Designing a minibinder against SepF

A lone glutamate interrupts a run of hydrophobic residues along one strand of the target, the bacterial cell division protein SepF. The starting binder, 86 residues long, pairs its third strand with this stretch and lays its second helix across the neighbouring sheet. Every structure and binding outcome here comes from computation, not experiment.

Target: MADAGHRVPEVLVIVPTSFEEIPHVVQALREYKSVVLNLAAMSPDYTQRTIDFITGGTHAMDGNCERIGEGIFLFTPNCVRVSNQNQTSSV

Starting binder: SRRKFSVELEFEADPNDDVLEVRFRFADGSVVLVRVIFGGNPALAREFVRALREAAEEEDEEDEEDPITFVLRLIARALLRVFRRR

Folding the sequences together gives this model.
């Protein structure tokens, strides 16, 4: 994991249309990228499944998950610090 | 107003993925890389990148704001603009 400390911070913006794109999101988190996921183009039948899948994967890697807009979610790996107006000071 | 960053736009055409890159360079030397993947929809990806550039022209970096937090604000604004029927 030494490479994570030398990398330019990266944000991946993904607007998936199918569930088969979702492993790409998990892979990005494994590479210590932050991901902004917009589910507006995905079938409603898959929206909750997608959220649950990525949220579970994110927490398994000690990352963070946050909803930042309607249908828009932010997933961050634990090595990325993000200042936002609603973050508690405990972490 | 005065800008503490610049935006560098790189296009990469991939038949399997439409991946565009946007690089934000800040006055302190920080760089944030945004990769945009709108699979199968390059027109939408270009629309998003245009909205992101417009948001970057409209928004000022706040004092002591973390570069990635600033970029995330721009991304959120651009996504709302593209996906909210204006």
């Amino acid at each position: 994991m030494a490479d994570a400390g030398h990398r330019v911070p990266e944000v991946l913006v993904i607007v998936p249309t199918s569930f088969e794109e979702i492993p790409h999101v998990v892979q990005a988190l494994r590479e210590y990228k932050s991901v902004v996921l917009n589910l507006a183009a995905m079938s409603p039948d898959y929206t909750q499944r997608t959220i649950d899948f990525i949220t579970g994967g994110t927490h398994a890697m000690d990352g963070n998950c946050e909803r930042i807009g309607e249908g828009i979610f932010l997933f961050t790996p634990n090595c990325v610090r993000v200042s936002n107006q609603n973050q508690t000071s405990s972490v | 107003s005065r800008r503490k960053f610049s935006v560098e736009l790189e296009f990469e055409a991939d038949p399997n993925d439409d991946v565009l890159e946007v690089r934000f360079r800040f006055a302190d030397g920080s760089v944030v890389l945004v990769r945009v993947i709108f699979g199968g929809n390059p027109a939408l990806a270009r629309e998003f990148v245009r909205a992101l550039r417009e948001a970057a022209e409209e928004e000022d970096e706040e004092d002591e704001e973390d570069p990635i937090t600033f970029v995330l604000r721009l991304i959120a604004r651009a996504l709302l603009r593209v996906f909210r029927r204006r």

Each round changes the parent, the best binder so far, and is judged against it.

1. Q: How does D66E affect the favourability of binding? A: It is predicted to rise, and the change is kept. This binder loop residue loses its faint contact with target R81 and S83. Elsewhere, binder T69 gains a hydrogen bond to target R81's backbone and binder L79 leaves target N38, so any benefit seems indirect.

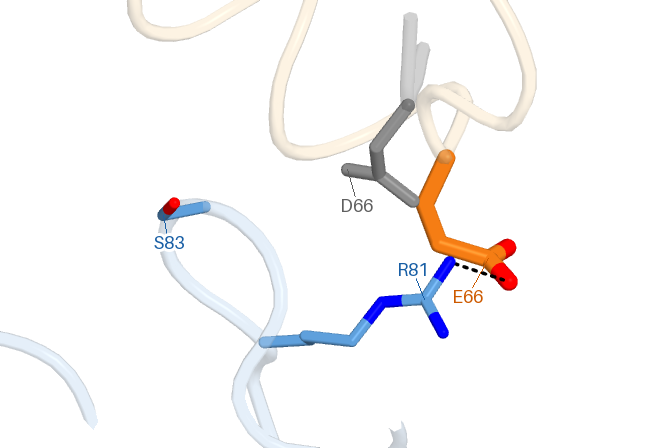
D66E near target R81 and S83, with the old side chain gray, the new one orange and target residues blue. Only one of the repeated predictions is pictured each time, with dashes for its possible hydrogen bonds; some don't hold up in repeat predictions, and the text doesn't count them.

2. Q: What does T69E do to affinity? A: Predicted affinity is about the same, so the parent stays. On helix 2, glutamate only grazes target R81, and the lost hydrogen bond appears dispensable.

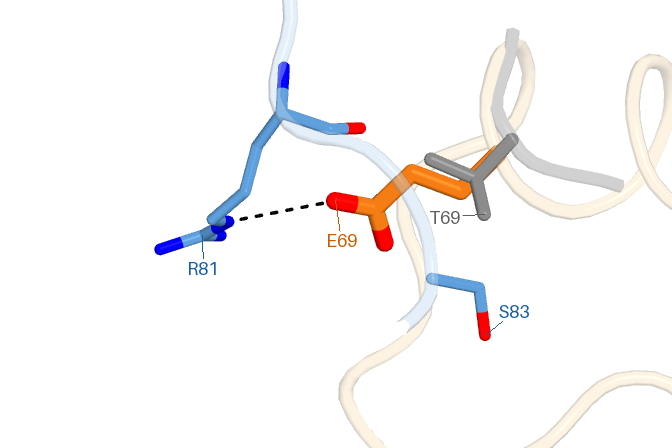
T69E beside target R81 and S83.

3. Q: How would L33E alter engagement with the target? A: Modelled engagement is about as strong, and the parent stands. The pose shifts, however: this strand 3 residue gives up packing against target E10 and backbone hydrogen bonds to P9 and V11, and rests against V8 instead.

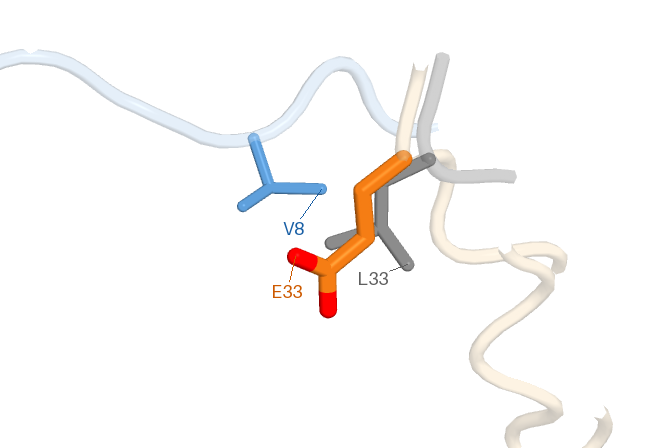
L33E near target V8, with the old binder overlaid on the new pose.

4. Q: How is the favourability of binding affected by L33E, G39R and A76L? A: It is predicted to increase, and all three are kept. Strand 3 slips as before, about two residues along the target. Binder R39, in a loop, meets target L12, where glycine had no lasting contact. On helix 2, L76 lies against target L74, whereas alanine merely brushed target I68. Since L33E alone made little difference, one or both larger side chains probably contribute.

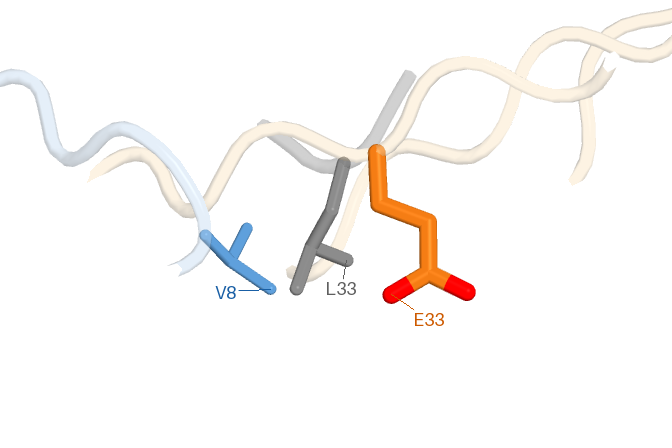
L33E and target V8, with the old binder superimposed on the new pose.

5. Q: What is the effect of I37V, L76F and L80I on affinity? A: Predicted affinity decreases, and the parent stays. Binder V37 keeps its backbone pairing but loses target K33, while binder I80 holds target I68 but loses I72. Binder F76 adds target V11 and V36, so extra contacts need not mean a better fit. No single change can be blamed.

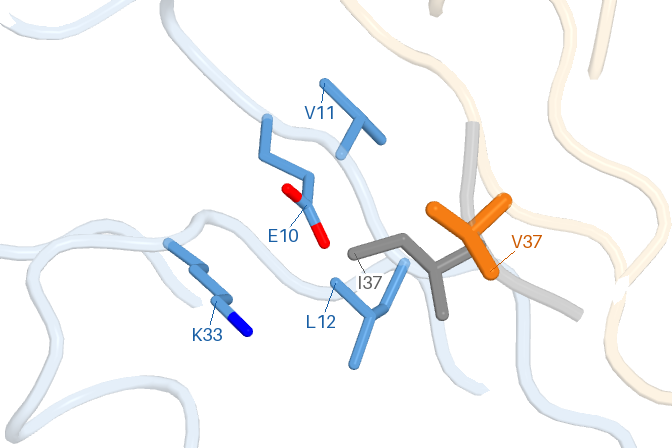
I37V among target E10, V11, L12 and K33.

6. Q: How would E33S, I37L and L79I affect engagement? A: It is computed to be much the same, so none is kept. Binder S33 loosens from target V8, while I79 still covers target V13 and V36. Binder L37 retains its backbone pairing without reaching target K33, suggesting that the lysine contact is not essential.

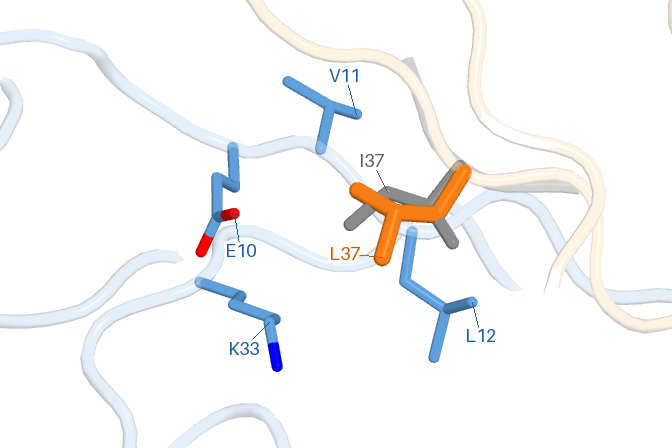
I37L among target E10, V11, L12 and K33.

7. Q: How does the favourability of binding respond to L72F? A: The prediction hardly moves, and the parent remains. On helix 2, leucine only skims target V11, whereas phenylalanine sits against V11 and L74. That added contact brings no evident gain by itself.

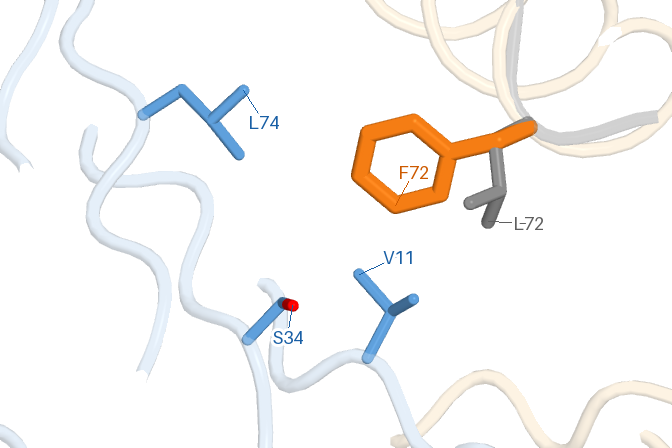
L72F facing target V11, S34 and L74.

8. Q: What happens to affinity with F38I, I68W and F83R? A: Predicted affinity falls sharply, and the changes are dropped. In a different pose, binder loop residue 38 moves from target V13 to V15, and binder W68 finds no stable partner. Binder R83 forms a salt bridge with target E70, replacing the ring's packing against V15, N38 and I72. Losing that helix 2 packing is a plausible cause, though it is not isolated.

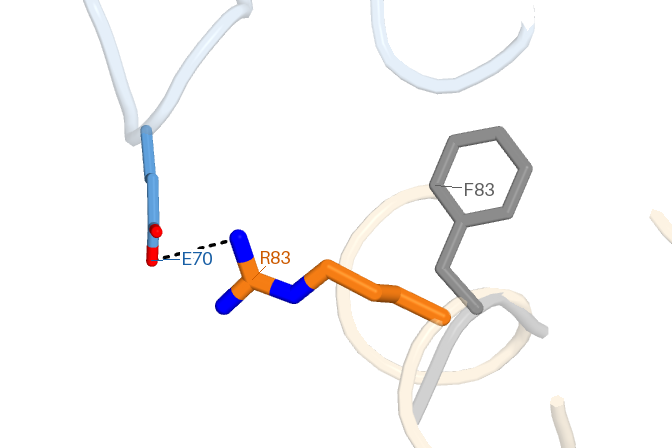
F83R and target E70, with the old binder overlaid on the new pose.

9. Q: How would L80Q and F83A alter engagement? A: Modelled engagement weakens greatly, so the parent stays. Binder L80 lay against target I68 and I72, and F83 against target V15, N38 and I72. Neither replacement holds a contact, and the pose differs. Polar glutamine and small alanine presumably cannot anchor helix 2 on this largely hydrophobic patch.

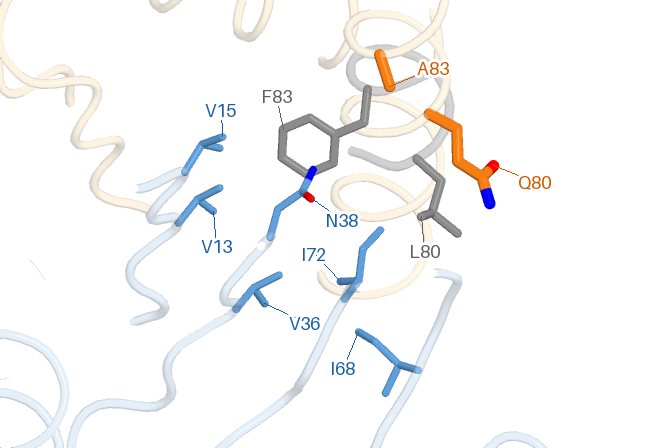
L80Q and F83A with target V13, V15, V36, N38, I68 and I72.

10. Q: How do D17G, R39D and E64D affect the favourability of binding? A: It is predicted to stay level, and none is adopted. Binder loop positions 17 and 64 make no lasting target contact. Binder D39 only brushes target L12 and H24, and R35 loses target V8. Tolerance of this charge reversal hints that L76 mattered more than R39 in round 4.

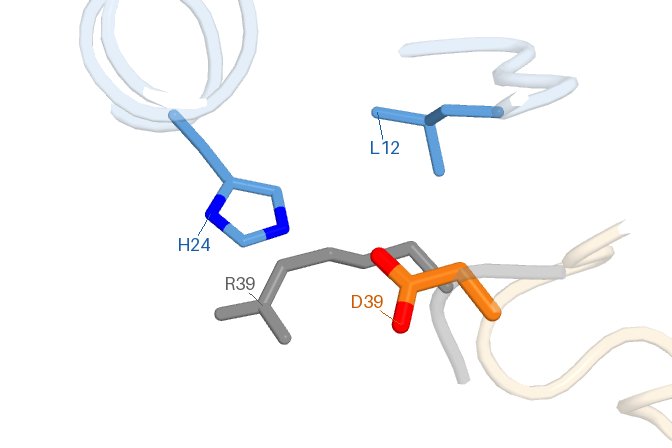
R39D near target L12 and H24.

11. Q: What effect do V34F and L72F have on affinity? A: Predicted affinity increases, and both are kept. On strand 3, F34 settles against target P9 and V11, which valine scarcely reached. Binder F72 covers target V11, S34 and L74. Because L72F alone was neutral, the gain probably depends on F34, either by itself or with both rings enclosing V11.

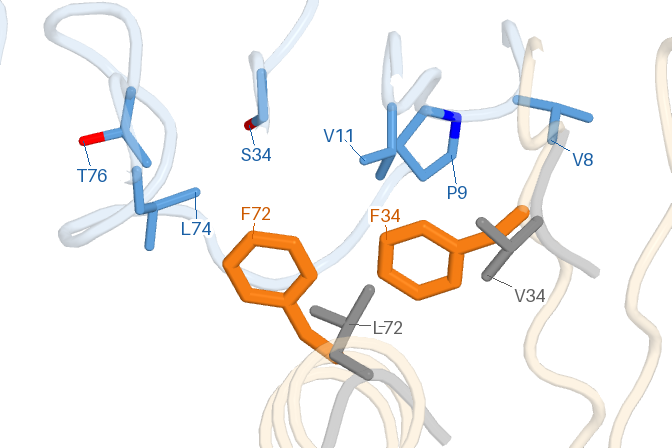
V34F and L72F with target V8, P9, V11, S34, L74 and T76.

12. Q: How would F72E change engagement? A: It is predicted to weaken, so F72 stays. Glutamate keeps none of the ring's contacts with target V11, S34 and L74. A charge probably suits this mostly nonpolar surface less well than leucine or phenylalanine does.

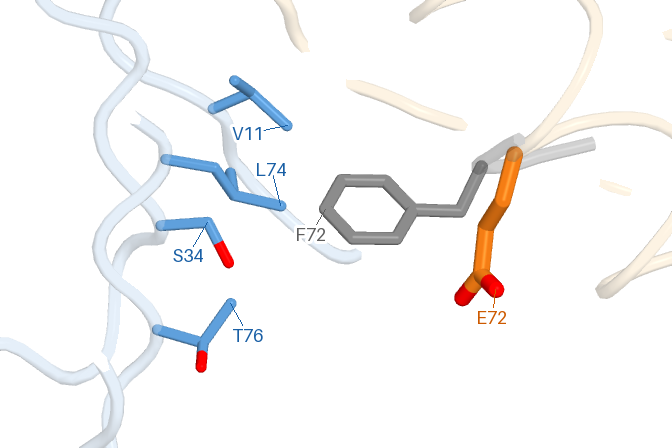
F72E facing target V11, S34, L74 and T76.

13. Q: How is the favourability of binding affected by A55V and D63P? A: It is computed to be essentially unaffected, and the parent stands. Binder positions 55, in helix 1, and 63, in a loop, have no persistent target contact before or after.

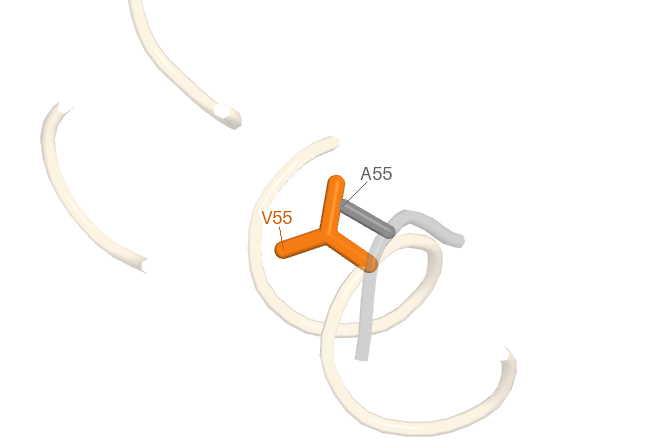
A55V, with no target residue near enough to draw.

14. Q: What does A27E do to affinity? A: No discernible effect is predicted, and the change is not kept. Neither alanine nor glutamate in this binder loop holds on to the target.

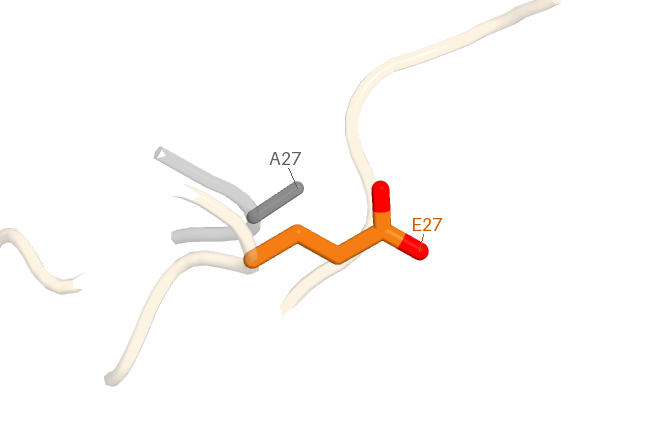
A27E, with no target residue close enough to show.

15. Q: How would T69E alter the current parent's engagement? A: Modelled engagement is again about the same, so T69 remains. A glancing contact with target N84 gives way to one with target S83, as might be expected at the rim of an interface.

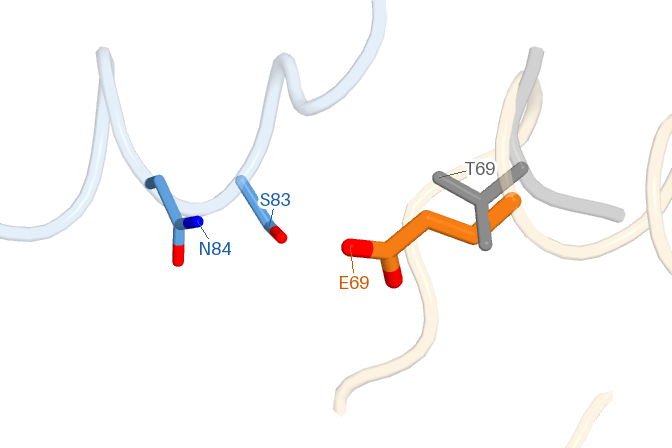
T69E beside target S83 and N84.

16. Q: How does F34Y affect the favourability of binding? A: The prediction is roughly unchanged, and F34 stays. Tyrosine also rests on target P9 and V11, suggesting that the ring does the work and the hydroxyl adds little.

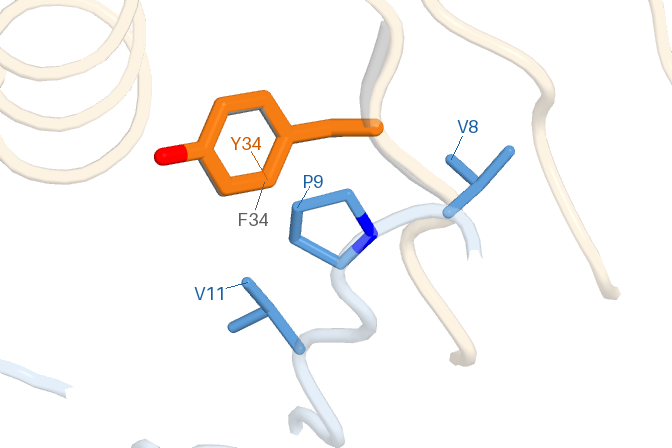
F34Y with target V8, P9 and V11.

The best design is that of round 11. It carries L33E, V34F, G39R, D66E, L72F and A76L, and is predicted to bind far better than the start, through a confidently modelled interface.

Final binder: SRRKFSVELEFEADPNDDVLEVRFRFADGSVVEFRVIFRGNPALAREFVRALREAAEEEDEEDEEEPITFVFRLILRALLRVFRRR

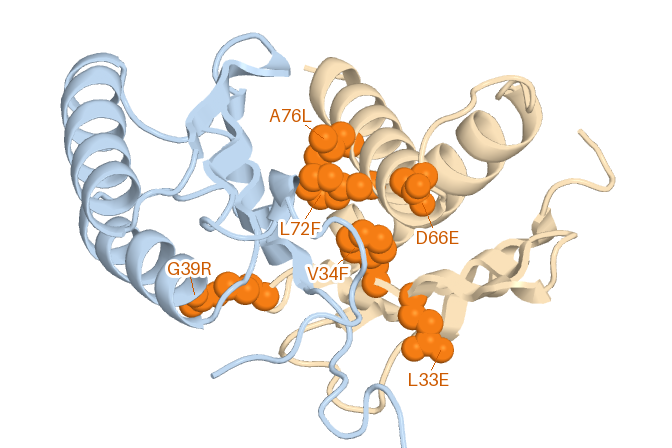
The final complex, with the target pale blue, the binder pale orange and side chains that differ from the start as orange spheres.

For this target, the predictions favour a paired strand backed by a hydrophobic helix. On the strand, binder R35 and I37 form backbone hydrogen bonds along target P9, V11 and V13, and the positive R35 makes a salt bridge with the lone glutamate, target E10. An aromatic ring at binder position 34, phenylalanine or tyrosine, covers target P9 and V11.

On helix 2, the predictions favour sizeable nonpolar side chains: binder F72 over target V11 and L74, L76 on target L74, leucine or isoleucine at 79 over target V13 and V36, and L80 and F83 around target I72. They argue against glutamate at binder position 72 and, judging from combined changes, against small, polar or charged residues in place of L80 and F83. Changes at the rim or away from the interface mostly leave predicted binding as it was.